User: The target is the Transcription regulator PadR N-terminal domain-containing protein, and the binder is a 78-residue minibinder.
Target sequence: MEDKVLRKLFLGFIQIHILHHASEHPIFGLWMLEELKEHGYNISAGTLYPILHSMEADGLLRKEEQNVDGKIRKYYSTTEKGASVLKEARLKAYELFKEIKE
Starting binder sequence: DSSDNIVSNLREQLSAFFEIVERVRENGGKASESERDGLRAAVGFLDFLFEENPDFRKEISKAVRRAYEFSKRVLESQ

A model of the two together, with the target as the first chain:
Amino acid sequence: MEDKVLRKLFLGFIQIHILHHASEHPIFGLWMLEELKEHGYNISAGTLYPILHSMEADGLLRKEEQNVDGKIRKYYSTTEKGASVLKEARLKAYELFKEIKE
Amino acid sequence: DSSDNIVSNLREQLSAFFEIVERVRENGGKASESERDGLRAAVGFLDFLFEENPDFRKEISKAVRRAYEFSKRVLESQ
Repeated sequence: MEDKVLRKLFLGFIQIHILHHASEHPIFGLWMLEELKEHGYNISAGTLYPILHSMEADGLLRKEEQNVDGKIRKYYSTTEKGASVLKEARLKAYELFKEIKE
Repeated sequence: DSSDNIVSNLREQLSAFFEIVERVRENGGKASESERDGLRAAVGFLDFLFEENPDFRKEISKAVRRAYEFSKRVLESQ
């Protein structure tokens, strides 16, 4: 049974983690799944890959394909727009976590 | 546009964190596996912010501090 409260908590934090890691180095889907799992985001590839695609379509991530040992691997990096969103999201989070009284 | 949602949804995500904390408190500090995942995600996000700005740890509200520390105690109880 999917819990709406848990879903709300996960979705936004996942996107921010993606922007952060993709701004430090190119990332690929399997790597990101393992990273998210380490932070408590137990999500499937079927959930993650549409999020990556949507973020790329919105201009937050840039996709690049590389041939690694005969296998095509899709890498994502945070764009300038994505970096701006990340900065804004961090500043808003700082504000909210300081002002919230309940 | 997902960029608008990422920033605008942060308040709802914080509210969701508090709601999970209250559910666990009302259950005597016992969290389901999915609730533990949620607490771990929220703690991880705050730790991420603290690492990027160490002074922020001193500036969080009392409500956030209590929720964060409660969550850590729940997670440490294994």
The structures and the binding outcomes discussed here are all computed predictions, not laboratory measurements. The first variant has D to I at position 1, in the loop before helix 1, and E to P at position 19, in helix 1. What do they do?

Model: Together they are predicted to be harmless, so the template stays as it is. D1 forms a salt bridge with the target's K81 but also sits near D58, another negative charge. I1 only grazes Q15, S54 and D58. Losing the attraction and the repulsion together may roughly cancel out. E19 packs against the target's V5, while P19 has no steady contact.

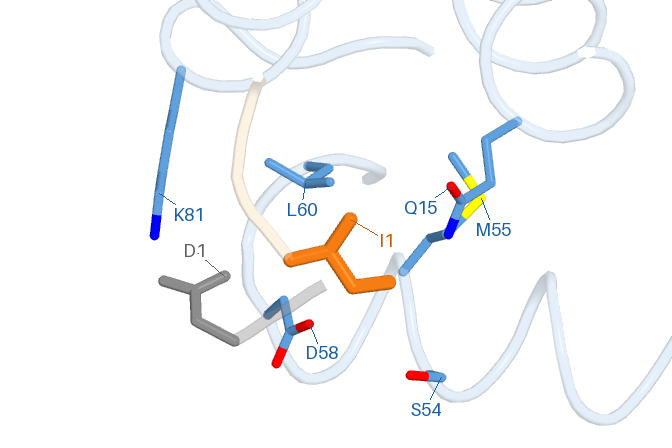
D to I at position 1 of the binder, near target residues Q15, D58 and K81, with the old side chain in gray, the new one in orange and the target in blue. Here and below, any dashes link polar atoms that lie close in one sampled model; the text follows the consensus of the predictions, so the two can differ.

User: Next, two changes in helix 2: G to S at position 44 and F to Y at position 48. How does this variant compare?

Model: It is predicted to bind more tightly, and both replacements join the template. G44 has no steady contact, whereas the side chain of S44 hydrogen-bonds to the backbone of the target's H39. F48 packs on H20; Y48 keeps that contact and adds packing and a hydrogen bond with R90. The new polar contacts probably help, but this variant cannot divide the credit.

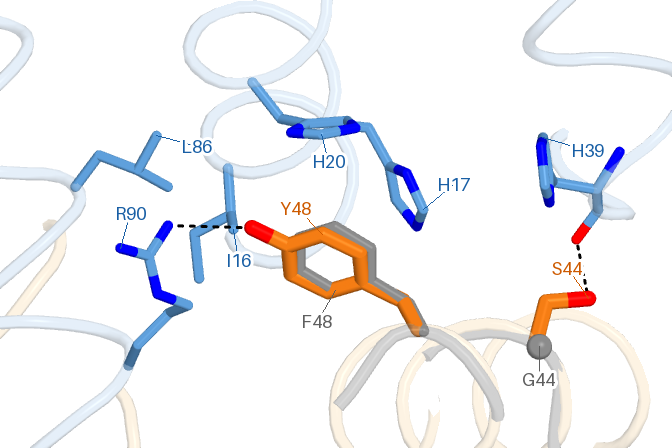
G to S at position 44 and F to Y at position 48, with target residues H20, H39 and R90.

User: What about A to M at position 16, in helix 1, with R to M at position 40, in helix 2?

Model: Little change is expected, and the template stands. A16 packs on the target's V5, while the longer M16 reaches L9 and F10. M40 keeps R40's packing on H39 and G40. Elsewhere, the binder's E19, I20 and R23 lose their contact with V5, so the variant seems to trade greasy contacts rather than add to them.

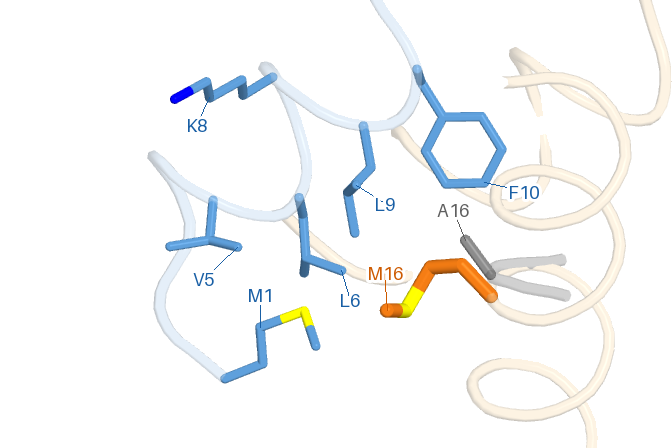
A to M at position 16, beside target residues V5, L9 and F10.

User: Now S to N at position 2, at the start of helix 1, and D to Q at position 37, in helix 2?

Model: These replacements are predicted to be harmless, without a gain, so neither is kept. S2 hydrogen-bonds to the target's D58 through both its side chain and its backbone. N2 keeps those bonds and adds others to Q15 and S54. D37 packs on F10, but Q37 only brushes G40 and N42. The extra polar contacts at position 2 may simply be worth little.

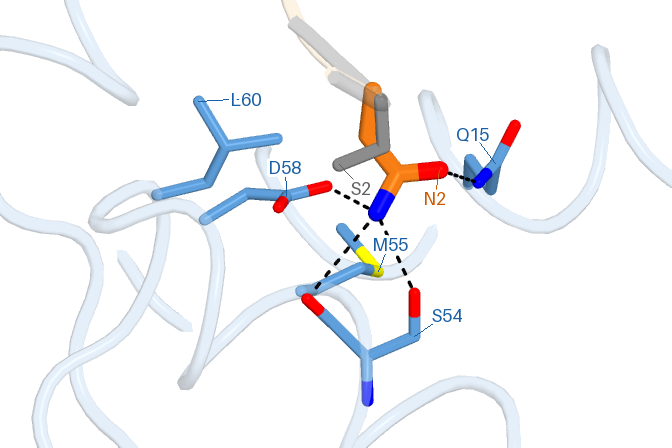
S to N at position 2, with target residues Q15, S54 and D58.

User: Suppose F becomes Y at position 17, in helix 1, and Y48 goes back to F?

Model: Binding is predicted to stay about the same, and the template keeps F17 and Y48. Either residue at position 17 only grazes the target's L9. F48 still packs on H20 but gives up the hydrogen bond to R90. The binder's E52 now forms a salt bridge with R90, which may make up for that loss. The hydroxyl of Y48 therefore doesn't look essential.

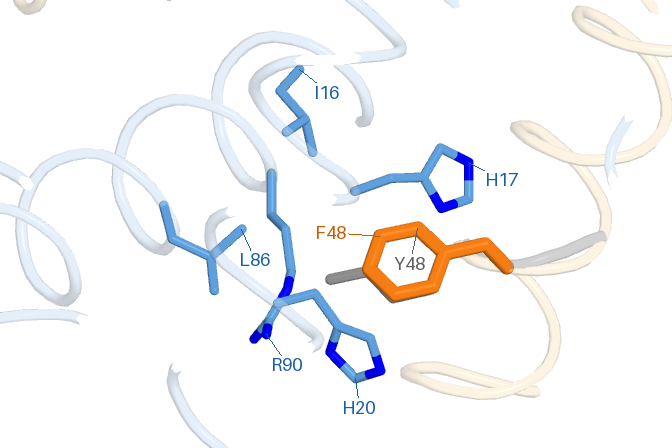
Y to F at position 48, near target residues H20 and R90.

User: And R to F at position 11 with L to E at position 14, both in helix 1?

Model: No real difference is predicted, so the template is unchanged. F11 packs on the target's L96, just as R11 does. L14 packs on L96, F97 and I100; E14 keeps the first two, loses I100 and gains a salt bridge with K101. That attraction between opposite charges may offset the lost greasy contact.

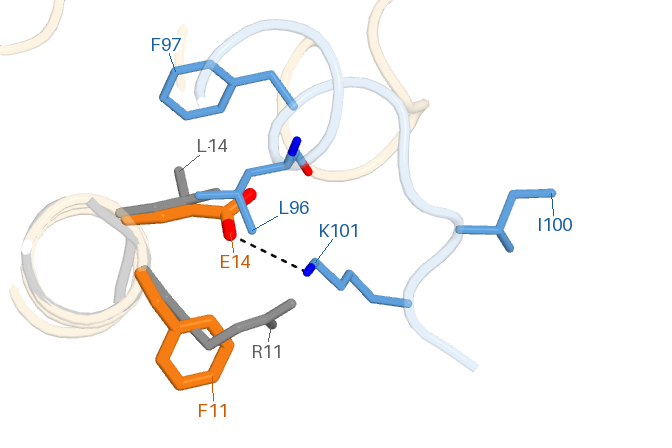
R to F at position 11 and L to E at position 14, with target residues L96, F97, I100 and K101.

User: Next come A to M at position 42, in helix 2, and S to M at position 61, in the loop before helix 4. What happens?

Model: This pair is predicted to impair binding and is dropped. A42 only grazes the target's L9 and F13, while M42 packs on F13. At position 61 the backbone bond with F97 survives, and M61 packs on F97 and K98, but the side-chain hydrogen bond from S61 to the backbone of I100 is gone. That loss is a doubtful explanation by itself: the same bond vanishes in the variant with F11 and E14, at no predicted cost. The contacts leave the cause open.

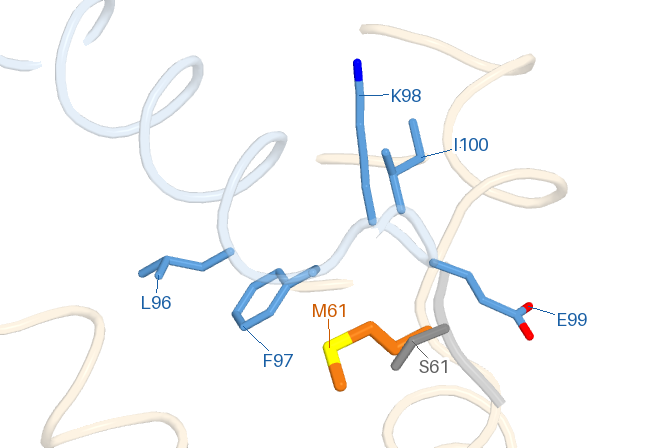
S to M at position 61, near target residues F97, K98 and I100.

User: How about I to V at position 60, in the same loop, and R to E at position 66, in helix 4?

Model: Both are predicted to be harmless together, and the template carries on without them. I60 and V60 alike only skim the target's F97 and K98, and position 66 has no steady contact with either residue. Small effects are unsurprising where so little touches the target.

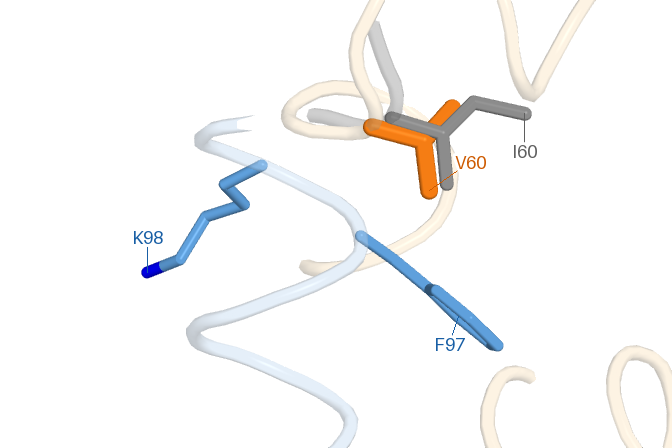
I to V at position 60, beside target residues F97 and K98.

User: Take S to G at position 2, again with F to Y at position 17.

Model: The prediction is again about level with the template, which stays. G2 loses both of S2's hydrogen bonds to the target's D58 and barely meets that residue, while Y17 grazes L9 as F17 does. The bonds at position 2 thus appear dispensable, perhaps because they lie at the end of the chain.

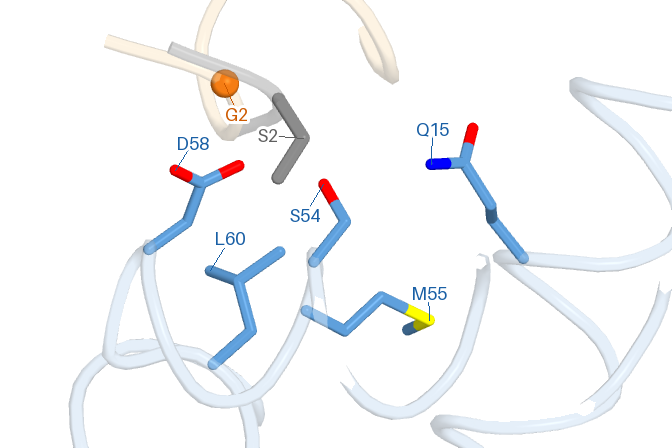
S to G at position 2, with target residues Q15, S54 and D58.

User: What if A becomes T at position 16 and F becomes S at position 45, in helix 2?

Model: This variant is predicted to bind much more weakly, so the template is kept. F45 packs on the target's F13, I16, A93 and F97. S45 retains only F13, plus a hydrogen bond to Y41. A small polar side chain probably cannot replace the greasy bulk lost there. T16 moves from V5 to L9 and may contribute, since the two replacements were not separated.

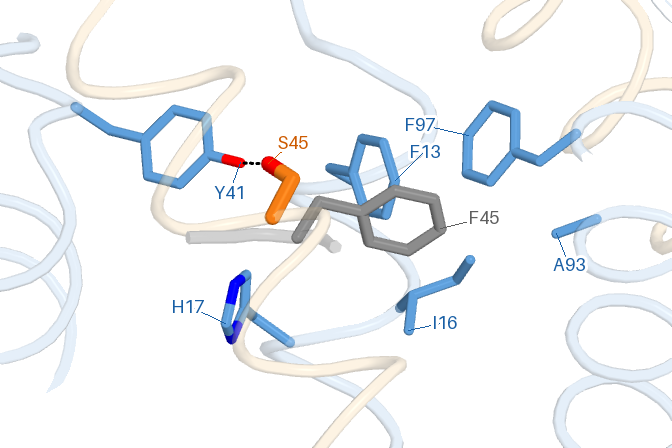
F to S at position 45, among target residues F13, I16, Y41, A93 and F97.

User: Then S to P at position 2 and L to F at position 46, in helix 2?

Model: Predicted binding barely moves, and neither replacement is adopted. P2 gives up the hydrogen bonds to the target's D58 but packs against it. F46 packs on F97, as L46 does, so one greasy side chain seems to stand in for another.

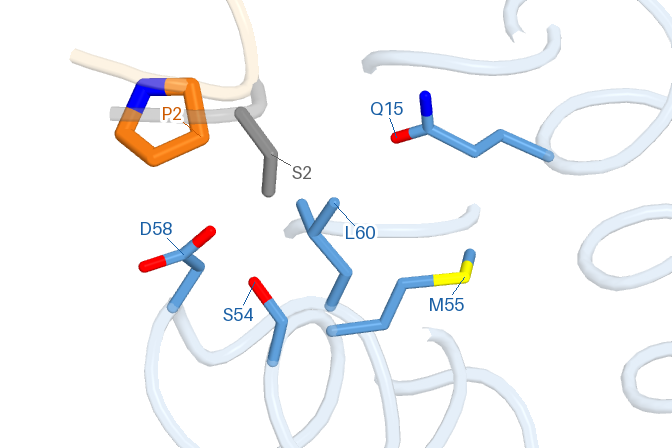
S to P at position 2, near target residues Q15, D58 and L60.

User: Consider L to H at position 10, in helix 1, with F to V at position 45.

Model: The pair is predicted to be very harmful, and the template remains. L10 packs on the target's A89 and K92, and F45 on F13, I16, A93 and F97. The model cannot place the changed binder reliably, so there are no new contacts to interpret. Polar H10 and the smaller V45 may both suit these greasy sites poorly, but their effects cannot be told apart.

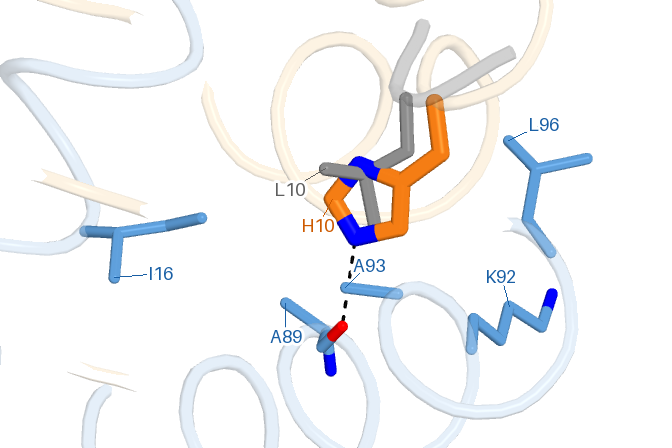
L to H at position 10, with target residues A89, K92 and A93.

User: And F to I at position 45, alongside R to D at position 66?

Model: That is predicted to be harmless, though no better than the template, which keeps F45 and R66. I45 still packs on the target's F13 and I16 and picks up H17, while losing A93 and F97. Position 66 again has no steady contact. A sizeable greasy side chain may be enough at position 45, even without an aromatic ring.

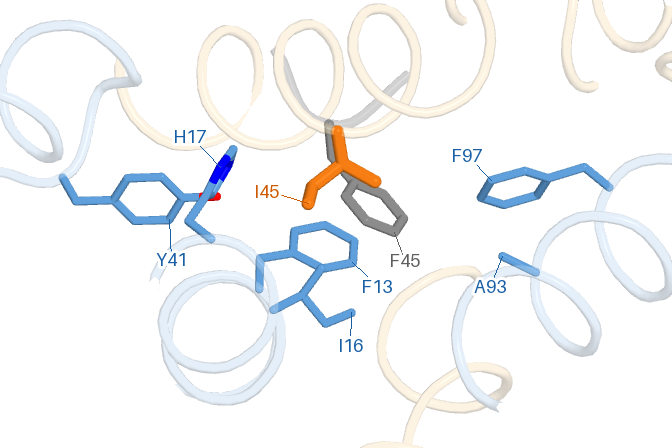
F to I at position 45, with target residues F13, I16, H17, A93 and F97.

User: Now S to P at position 2 together with S to A at position 3, also in helix 1?

Model: Predicted binding is essentially unchanged, so the template stays put. P2 swaps hydrogen bonds to the target's D58 for packing on D58 and L60. S3 packs on L60, and A3 on V85 instead. Nearby, D1 loses its salt bridge with K81 along with its closeness to D58. This end of the binder seems tolerant of rearrangement.

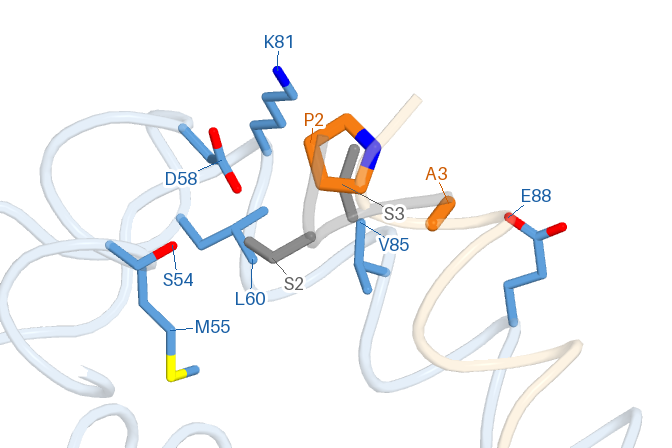
S to P at position 2 and S to A at position 3, near target residues D58, L60, K81 and V85.

User: How do L to I at position 10 and R to E at position 23, both in helix 1, fare?

Model: They are predicted to be neutral and are not carried forward. I10 keeps L10's packing on the target's A89 and K92 and adds A93 and L96, as might be expected from a greasy side chain of the same size. R23 forms a salt bridge with D3 and packs on V5; E23 has no steady contact, a loss that carries no visible penalty here.

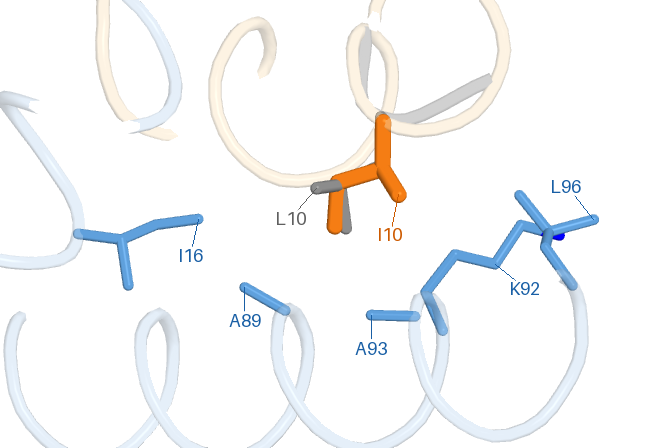
L to I at position 10, with target residues A89, K92, A93 and L96.

User: What about E to W at position 19 and R to K at position 40?

Model: The complex is predicted to be stabilized, and W19 and K40 enter the template. The contacts don't readily say why. E19's packing on the target's V5 disappears, and W19 has no steady contact in this model. K40 keeps G40 but loses H39. Elsewhere L10 gains F13 and Q13 gains F10, while A16, I20 and R23 lose V5. Which replacement matters is unresolved.

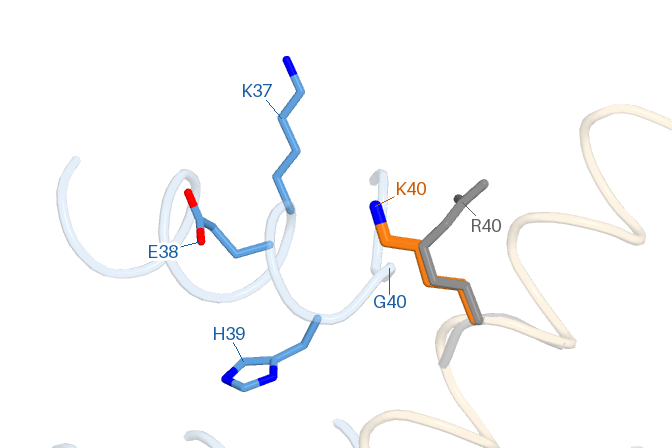
R to K at position 40, near target residues E38, H39 and G40.

User: Next, A to P at position 41, in helix 2, and S44 back to G?

Model: Binding is predicted to be impaired, so A41 and S44 remain. P41 keeps the backbone hydrogen bond to the target's Y41 and the packing on it, and adds F10. G44 has no side chain to hydrogen-bond with the backbone of H39 and merely grazes that residue. Losing this bond may explain the drop, though P41 could share the blame.

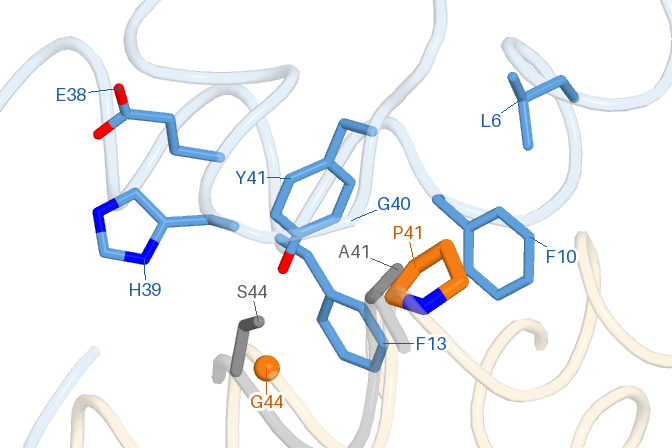
A to P at position 41 and S to G at position 44, with target residues F10, H39, G40 and Y41.

User: And D to H at position 1 with L to E at position 49, in helix 2?

Model: A large loss of binding is predicted, and the template is retained. L49 packs on the target's R90, A93, Y94 and F97. E49 gains a salt bridge with R90 and a hydrogen bond to Y94 but gives up A93 and F97. A charge probably sits badly against that greasy surface. H1 packs on and hydrogen-bonds to D58, so its contacts offer no obvious cause, but its share is untested.

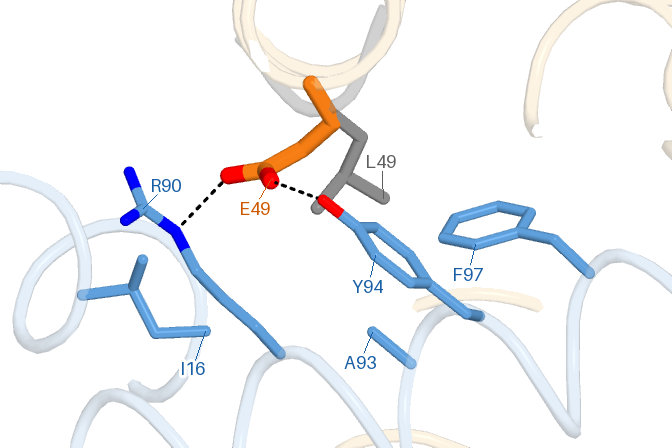
L to E at position 49, among target residues R90, A93, Y94 and F97.

User: Now Q to D at position 13 and S to R at position 15, both in helix 1?

Model: This variant is predicted to improve binding, and D13 and R15 become part of the template. The side chain of Q13 hydrogen-bonds to the backbone of the target's G12 and F13. D13 bonds to the backbone of L11 as well, and still packs on F10 and F13. That added bond may help. Neither S15 nor R15 has a steady contact, so any effect of R15 would have to be indirect.

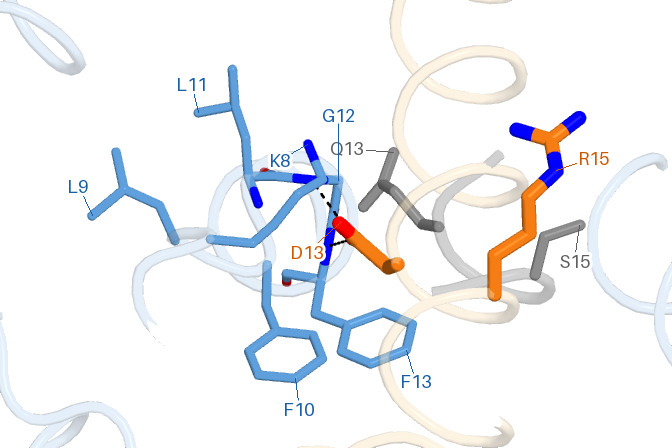
Q to D at position 13 and S to R at position 15, with target residues F10, L11, G12 and F13.

User: Which design is best overall?

Model: It is this last one, with D13, R15, W19, K40, S44 and Y48. It is predicted to bind far more tightly than the starting design. In its model W19 does touch the target, packing on E2, V5 and L6.
Final binder sequence: DSSDNIVSNLREDLRAFFWIVERVRENGGKASESERDGLKAAVSFLDYLFEENPDFRKEISKAVRRAYEFSKRVLESQ

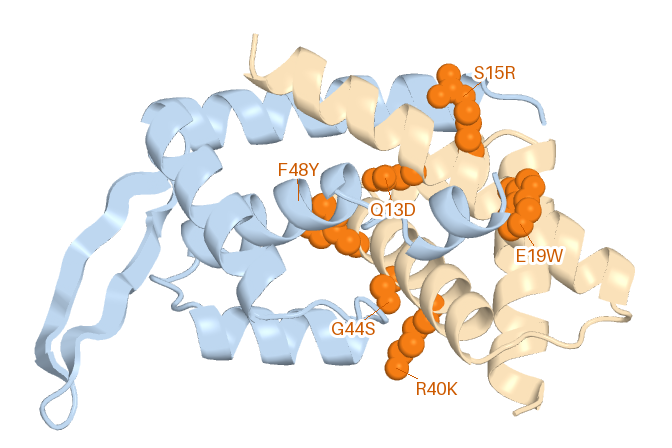
The whole final complex, with the target in pale blue, the binder in pale orange and the side chains that differ from the start as orange spheres.

User: So what does this target want from a binder?

Model: The predictions favor a greasy core facing the target's F13, I16, A93 and F97. Position 45 wants a large greasy side chain: F and I hold up, while S and V appear only in variants that fare much worse, each with a second replacement. Position 10 accepts L or I, and H is a risk. Position 49 favors L over a charged E. Position 14 is more forgiving, since E can pair with K101.

Around that core, polar side chains that reach the target's backbone look useful: D13 toward L11, G12 and F13, and S44 toward H39. Position 48 takes Y or F. K40 and W19 arrive together with a gain, so their separate worth is unknown. Position 2 tolerates S, N, G or P, which makes it a poor place to look for large gains.

What to avoid, then, is small, polar or charged side chains in the greasy core, and the loss of S44, with the caution that paired replacements leave some of the blame unassigned.